The binder covers an open face of a β-sheet, with its bordering loops, on the enhancer of rudimentary-like protein from Diptera. The middle of this face is hydrophobic and its rim carries both positive and negative charges. All structures and effects described here are computed predictions, and none has been checked by experiment.

Target sequence: MSHTILLVQPGACPQSRTFCDYESLNECMEGVCKSYEDHLKKLYPNKRTIKYEIGQLFDFIDTMRDICCLVYQKTTRTYAPFNKKWIKDKLYVMLRSAS

Starting minibinder, 94 residues: RRFLRNVEMIILWPDAPGGEGAERFRRFFGIGEVINLADPRTPEERELRREFRRIKRESRSPVEAARRARAALERRYPGREFILVRPPLPEDLQ

A model of the two together, with the target as the first chain:
């Protein structure tokens, strides 16, 4: 388990900056998916199910001004920063495994 | 979500990507102190950067350097809660 801090600035406004922490990287990646799913629920409130392709999730992530995560490394007791590309790569692996 | 309620300092590794990296962390954290060792602002911070550079130079691996840097902070700030953010390593990308 690696404590993970997700840092997001969705738009250009600095006041839109936010962070969440998670007990693990997998929970953080699930949180990113949930954020997109919540976004879709707001856009299409009358749809009973939410379905999307991974490319749509990646496009959503690309609309953000900034996104990264800090992942705790137990062996050093330090946090390593990981960028948008890394996050997309982990999401891809996770979502293919769930299919 | 109250992980950061106890954190008093965030220390950013020297030689991390430039000042935009430091500004990014300051803008995300509402913590009272961010120490950016890529752009130290006090004699104390400059001394800490020198110590981190010495550790990096003397260590046999980046992992050892990170462990020693963490330990150096614990000696300098006993009893304080802090986060040390370092550059990613190739092994982190596995």
């Amino acid at each position: 388990m690696s404590h993970t801090i997700l840092l997001v600035q969705p738009g250009a406004c600095p006041q839109s900056r936010t962070f969440c922490d998670y007990e693990s990287l997998n929970e953080c990646m699930e949180g990113v998916c949930k954020s997109y799913e919540d976004h879709l629920k707001k856009l299409y409130p009358n749809k009973r199910t939410i379905k999307y392709e991974i490319g749509q999730l990646f496009d959503f992530i690309d609309t953000m001004r900034d996104i990264c995560c800090l992942v705790y490394q137990k062996t050093t007791r330090t946090y390593a920063p990981f960028n948008k590309k890394w996050i997309k790569d982990k999401l891809y692996v996770m979502l293919r495994s769930a299919s | 979500r109250r992980f950061l309620r106890n954190v008093e300092m965030i220390i950013l590794w020297p030689d991390a990507p430039g000042g935009e990296g430091a500004e990014r962390f300051r803008r995300f954290f509402g913590i009272g102190e961010v120490i950016n060792l890529a752009d130290p602002r006090t004699p104390e911070e400059r001394e800490l950067r020198r110590e981190f550079r010495r550790i990096k130079r003397e260590s046999r691996s980046p992992v050892e350097a990170a462990r020693r840097a963490r330990a150096a902070l614990e000696r300098r700030y006993p009893g304080r809660e802090f986060i040390l953010v370092r550059p990613p390593l190739p092994e982190d990308l596995q």

At the start, Phe25 and Phe28 of the binder's first helix rest on the sheet around target Leu7, and the binder's N-terminal loop lies by target Phe19 and Asp21. The binder's third helix meets target Thr75 to Arg77, while binder residues 84 to 86 pair with the target strand containing Tyr79. Each trial is compared with the parent sequence, meaning the best design so far.

## Trial 1: R70K+V85L

R70K+V85L is predicted to be tolerated, with no real gain, so the parent sequence stays. In the third helix, Lys70 keeps the arginine's positive charge and its hydrogen bond to the backbone of target Arg77. On the binder's pairing strand, Leu85 reaches target Tyr79 and Ala80 as well as Leu70 and Pro81, but the wider contact brings no evident benefit.

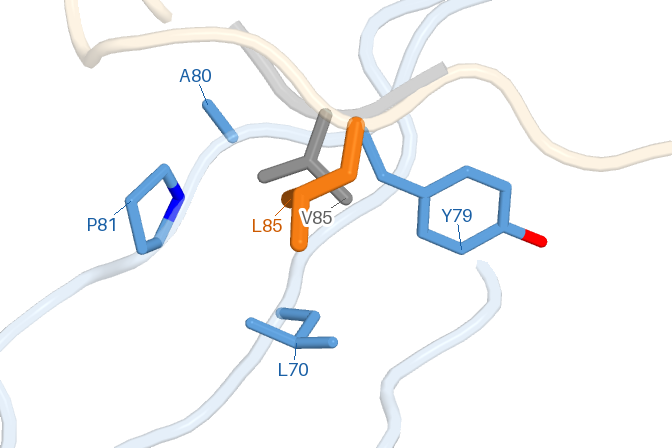
V85L beside target Leu70, Tyr79, Ala80 and Pro81, with the old side chain gray, the new one orange and target residues blue. In every panel, a dashed line is a polar contact in that particular model; the text goes by what most predictions agree on, which may be fewer bonds.

## Trial 2: R67Q+R86L

The prediction for R67Q+R86L is neutral, and the pair is not kept. Binder Gln67 still hydrogen-bonds to the backbone of target Thr75. Binder Leu86 gives up the arginine's hydrogen bond to target Thr78 but still leans on that residue and pairs with the backbone of target Tyr79. Neither arginine appears essential.

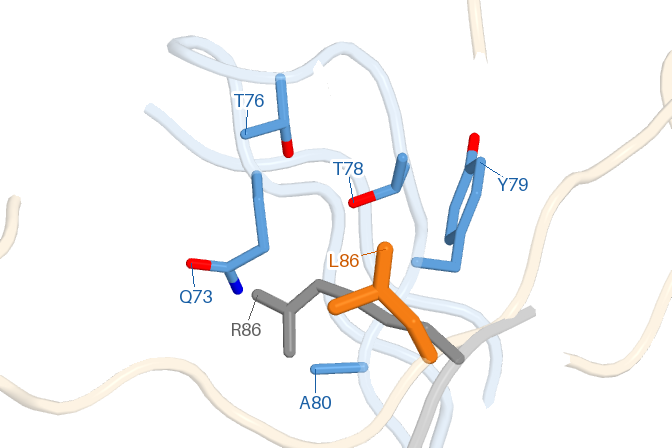
R86L with target Thr76, Thr78 and Tyr79.

## Trial 3: P88A

P88A is predicted to be advantageous and enters the parent sequence. The proline, in the binder's C-terminal loop, sits against target Pro81, whereas alanine only grazes that area. Binder Val85 also leaves target Pro81, but binder Asp92 gains target Ala80 and binder Leu93 gains target Trp86. Removing the rigid ring may let the tail settle more comfortably.

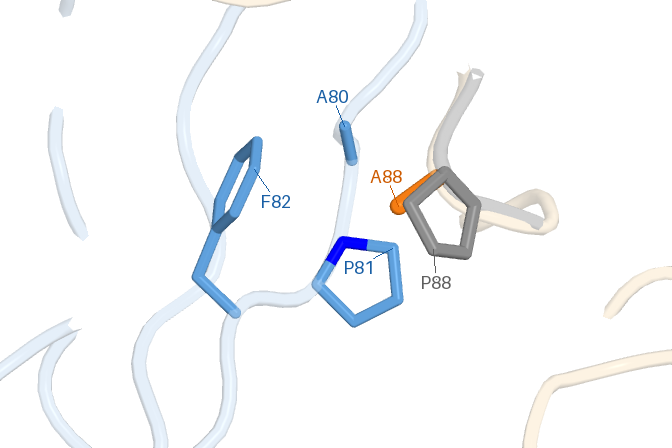
P88A next to target Ala80, Pro81 and Phe82.

## Trial 4: R1E

R1E is predicted to be tolerated without improving on the parent sequence, and is set aside. The binder's first arginine only brushes target Phe19, Cys20 and Asp21, and glutamate makes no lasting contact. So loose an attachment probably explains why reversing the charge matters little.

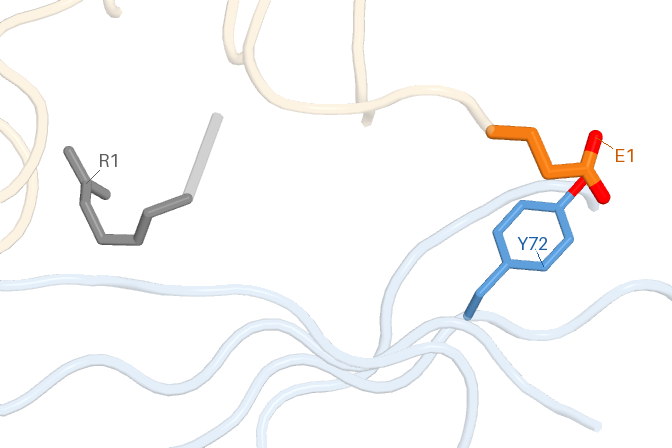
R1E with target Tyr72, the old binder overlaid on the new pose.

## Trial 5: R86P

R86P comes out as damaging in the prediction and is dropped. Binder Pro86 still touches target Thr78, but the hydrogen bond to it disappears, as do the backbone pairing with target Tyr79 and some contacts of the binder's tail. Proline has no amide hydrogen to donate. Since leucine keeps the pairing and is tolerated in trial 2, the backbone bond is the likelier cause.

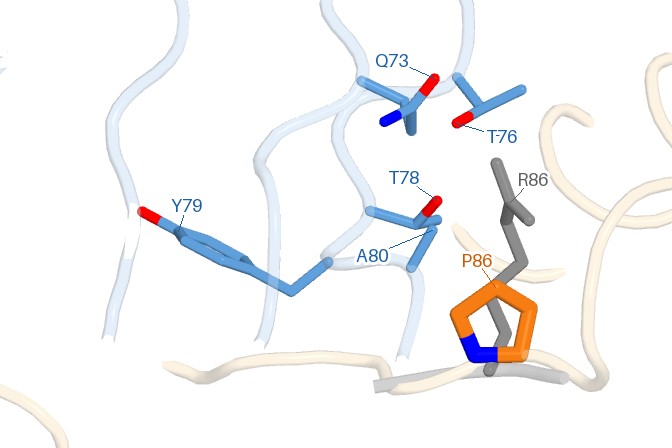
R86P alongside target Thr78, Tyr79 and Ala80.

## Trial 6: R2N

No appreciable change is predicted for R2N, so the parent sequence stands. Binder Arg2 has only a glancing contact with target Asp21, and asparagine has no steady partner. Opposite charges that never settle into a salt bridge seem to contribute little here.

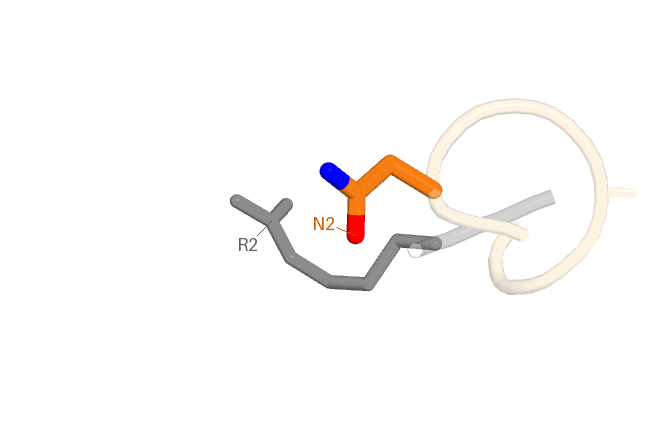
R2N, with no target residue near enough to be drawn.

## Trial 7: R2Q+R70E

R2Q+R70E is predicted to be severely damaging and is discarded. Binder Gln2 skims target Asp21 just as the arginine does. Binder Glu70 replaces a like-charge approach to target Arg77 with a salt bridge, which looks attractive, but it cannot donate the hydrogen bond to that residue's backbone. Binder Glu20 also ends up near the similarly charged target Asp66. The tolerated Lys70 keeps the hydrogen bond, which points to its loss as a cause, although R70E is not tested alone.

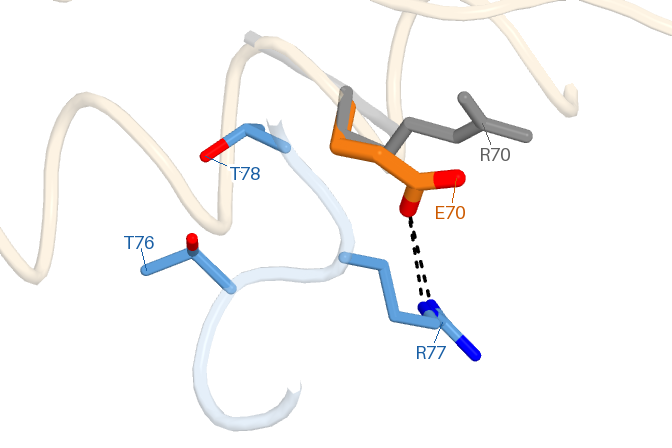
R70E facing target Thr76, Arg77 and Thr78.

## Trial 8: L4A+A22L

Together, L4A+A22L are predicted to be tolerated, level with the parent sequence, and are not adopted. Shortening binder residue 4 moves its contact from target His3 to Phe19. In the binder's first helix, Leu22 just reaches target Leu70 where alanine has no stable contact, probably burying too little surface to count.

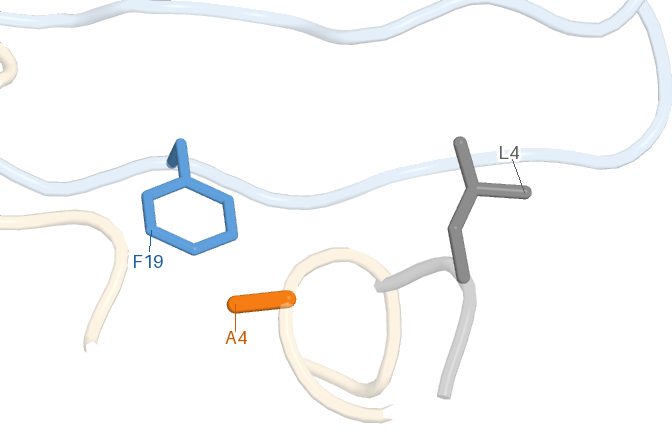
L4A near target Phe19, with the old binder superposed on the new pose.

## Trial 9: L4A+V7I

The pair L4A+V7I is predicted to be advantageous, and both mutations are carried forward. Binder residue 4 exchanges side-chain contact with target His3 for a backbone hydrogen bond to target Asp21. Binder Ile7 lightly touches target His3, where valine has no steady contact. Binder Phe3 leaves that histidine and binder Arg5 moves onto it, also forming a backbone hydrogen bond to target Asp21 and a salt bridge with Glu23. The loop seems to reseat as a unit, and neither mutation can take sole credit.

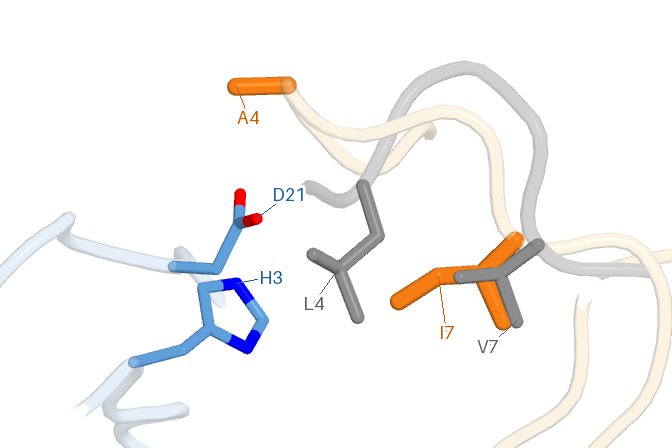
L4A+V7I with target His3 and Asp21, the old binder laid over the new pose.

## Trial 10: R27M+R86E

A strongly damaging effect is predicted for R27M+R86E, and the parent sequence is retained. Binder Met27 stays on target Arg17 without the charge repulsion, and binder Glu86 preserves the arginine's contacts with target Thr76, Thr78 and Tyr79. The losses lie elsewhere: binder Glu74 loses its salt bridge with target Arg77, and binder Asp92 leaves target Ala80 and Phe82. Contacts at the mutated sites do not explain the result.

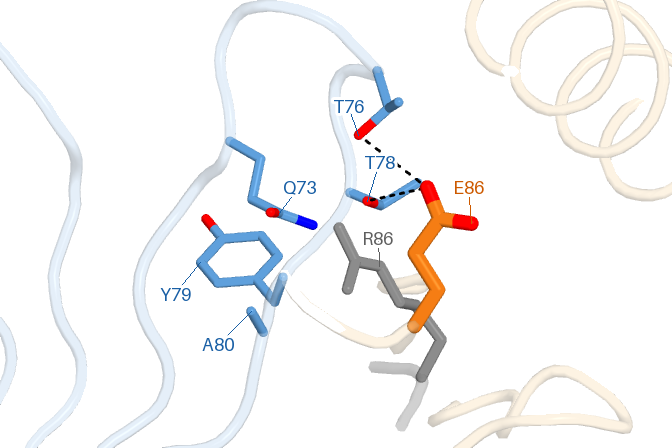
R86E among target Gln73, Thr76, Thr78 and Tyr79.

## Trial 11: V85W+L93S

V85W+L93S is predicted to be damaging and goes no further. For all its bulk, binder Trp85 contacts only target Leu70, as valine does. Binder Leu93 lies against target Val71, Phe82 and Trp86, with a backbone hydrogen bond to Gln73, while serine retains only faint contact with the aromatic rings. A small polar residue suits this hydrophobic patch poorly, though the tryptophan may share the blame.

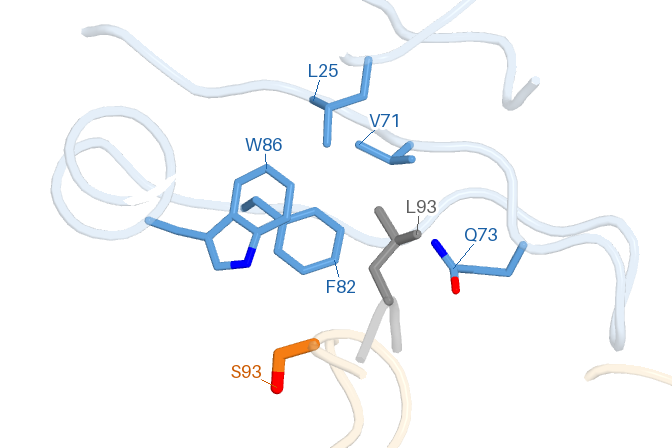
L93S with target Val71, Gln73, Phe82 and Trp86.

## Trial 12: F29P

F29P is modelled as tolerated, with no advantage, and is not kept. Just after the first helix, binder Phe29 covers target Ile5, Leu7 and Phe19, whereas proline touches target Arg17. Binder Ile7 and Ile31 move onto target Phe19, and binder Arg5 gains a salt bridge with target Asp21, which may make up for the missing ring.

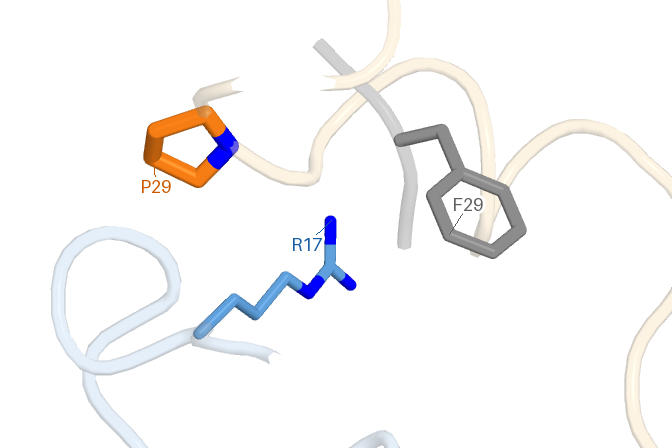
F29P by target Arg17, the old binder overlaid on the new pose.

## Trial 13: F3I+L84H

F3I+L84H is predicted to be highly damaging, so neither mutation is kept. Binder His84 maintains the leucine's contact with target Thr78 and backbone pairing with Tyr79. Binder Ile3 stays on target Phe19 and Asp21, even adding a backbone hydrogen bond to the latter, but no longer reaches target Ile5. Binder Arg5 also loses its hold. The disturbance centres on the N-terminal loop, which suggests F3I without isolating it.

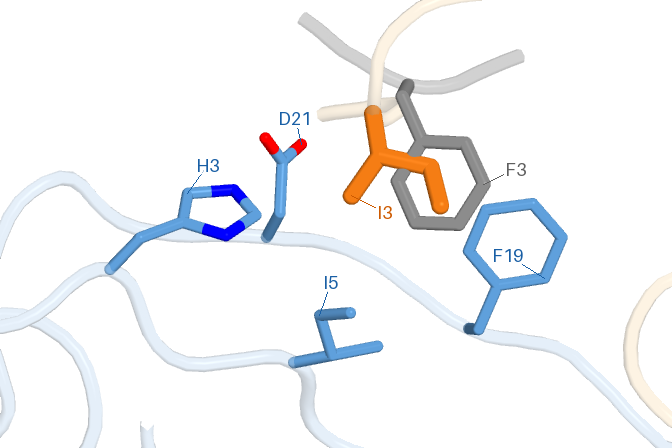
F3I against target His3, Ile5, Phe19 and Asp21.

## Trial 14: R5P+F29E

The combination R5P+F29E is predicted to be neutral, leaving the parent sequence unchanged. Binder Pro5 forfeits the arginine's interactions with target His3, Asp21 and Glu23, apart from a slight touch on the aspartate. Binder Glu29 trades hydrophobic packing for a salt bridge with target Arg17, while binder Ile31 covers target Phe19. Either gains offset losses, or neither original side chain is critical.

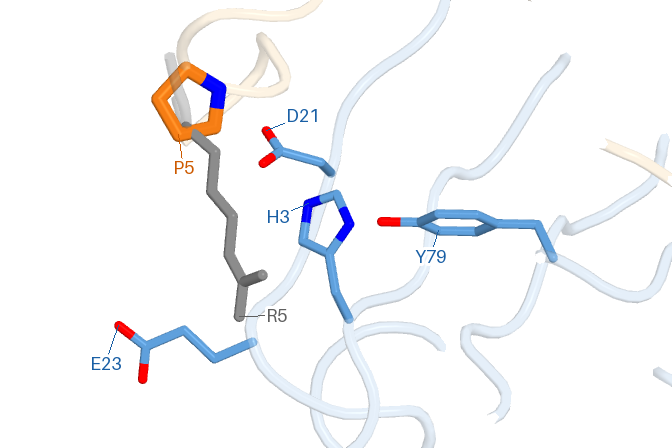
R5P with target His3, Asp21, Glu23 and Tyr79.

## Trial 15: G30N

An advantageous effect is predicted for G30N, which joins the parent sequence. Neither glycine nor asparagine at this loop position has a steady contact with the target, so the benefit is presumably indirect. Binder Phe28 gains contact with target Asp66 and binder Ile31 with target Phe19, although binder Leu93 leaves target Phe82 and Trp86. Asparagine can adopt many of the turn shapes glycine does while being less flexible, and may steady the loop.

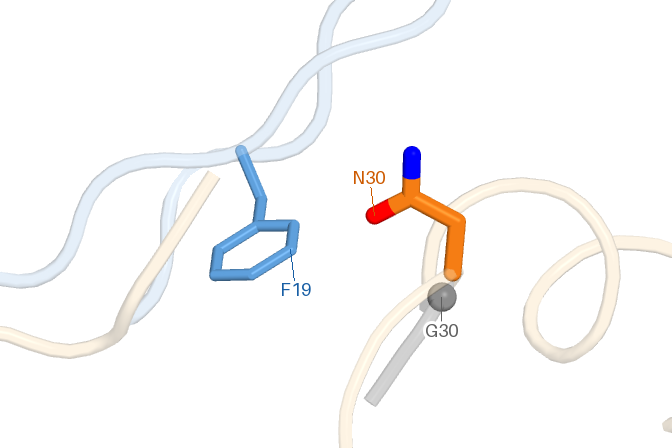
G30N and target Phe19.

## Trial 16: F3L

F3L is predicted to be damaging, and the phenylalanine stays. Its ring spans target Ile5, Phe19 and Asp21, whereas leucine merely grazes the aspartate. As in trial 13, binder Arg5 comes away, though trial 14 suggests that this loss can be absorbed. Both aliphatic replacements miss target Ile5, so the reach and flat face of the ring probably matter.

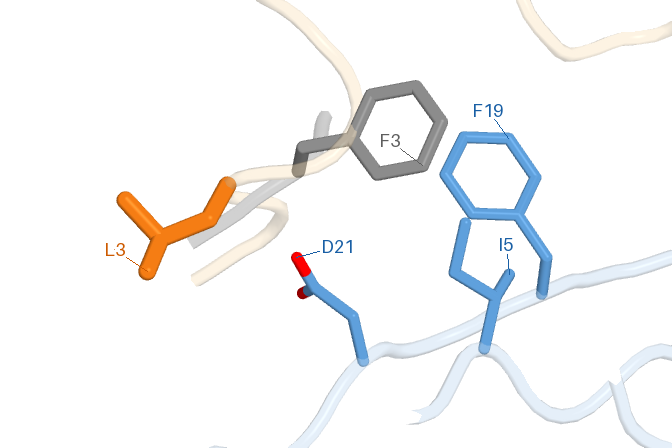
F3L beside target Ile5, Phe19 and Asp21.

## Trial 17: A4H

A4H is predicted to be tolerated but no better, and alanine is retained. Both residues hydrogen-bond to target Asp21 through the binder's backbone, an interaction that plausibly asks little of the side chain.

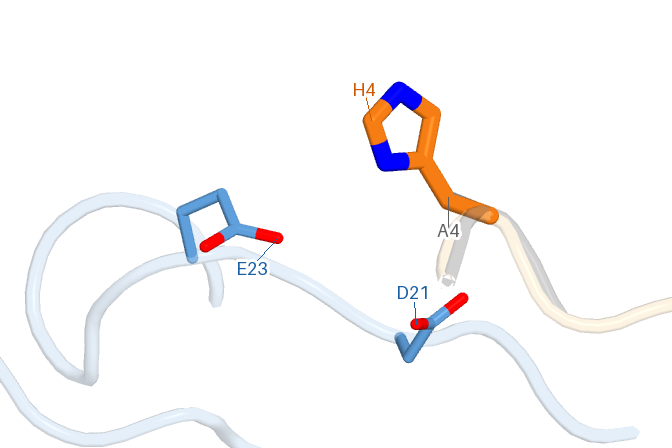
A4H near target Asp21 and Glu23.

## Trial 18: R24Y

The prediction for R24Y is damaging, and it is not carried forward. In the first helix, binder Arg24 forms a salt bridge with target Asp66 and rests on Cys68. Tyrosine touches both of these and target Leu7, but has no charge to pair with the aspartate. Binder Phe25 also loses target Cys68, and binder Phe28 loses target Asp66. The tyrosine's extra packing apparently cannot replace the salt bridge and these neighbouring contacts.

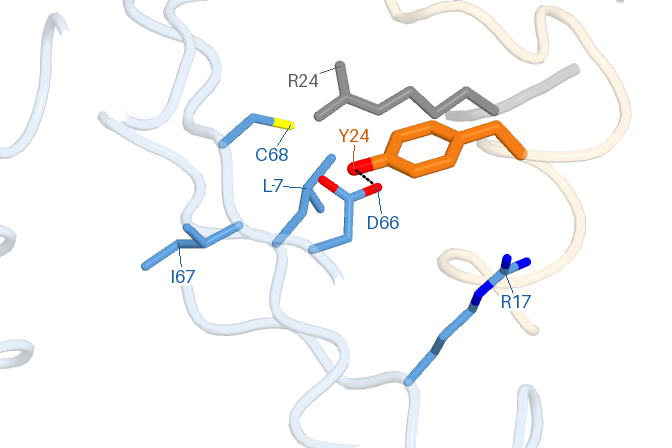
R24Y with target Leu7, Asp66 and Cys68.

## The resulting design

The best design overall is that of trial 15, carrying L4A+V7I+G30N+P88A. It is predicted to be far better than the start, and its interface is modelled with confidence.

Final sequence: RRFARNIEMIILWPDAPGGEGAERFRRFFNIGEVINLADPRTPEERELRREFRRIKRESRSPVEAARRARAALERRYPGREFILVRPALPEDLQ

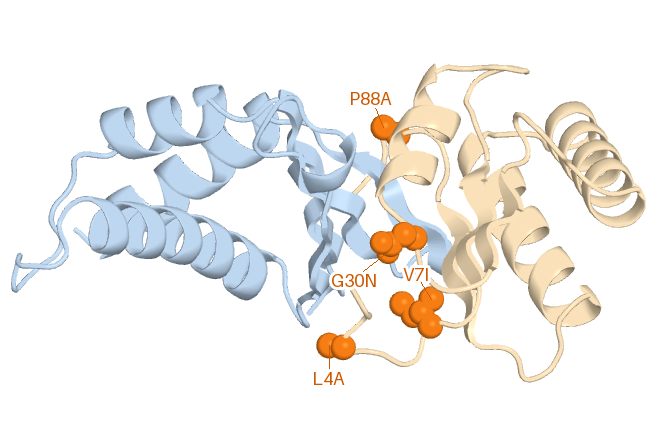
The whole final complex, with the target pale blue, the binder pale orange and the side chains of L4A+V7I+G30N+P88A as orange spheres.

## What the target wants

The predictions favor aromatic side chains over the target's hydrophobic sheet. Binder Phe3, on target Ile5 and Phe19, has the clearest support. Binder Phe25 and Phe28 cover target Leu7 but are never mutated, so their importance is inferred from contacts alone, and binder Phe29 is replaceable. At the rim, a positive side chain is favored at binder position 24, opposite target Asp66, and probably arginine or lysine at position 70, to donate a hydrogen bond to the backbone of target Arg77.

Along target Tyr79, the favored arrangement is backbone pairing through binder positions 84 and 86, with a modest hydrophobic residue between them. The predicted gains come from binder loop positions 4, 7, 30 and 88, where the new side chains touch the target little and seem to help their neighbours settle.

The predictions argue against proline at binder position 86, an aliphatic residue at position 3 and tyrosine at position 24. With less certainty, because the mutations come in pairs, they also disfavor glutamate at position 70 or 86 and a small polar residue at position 93.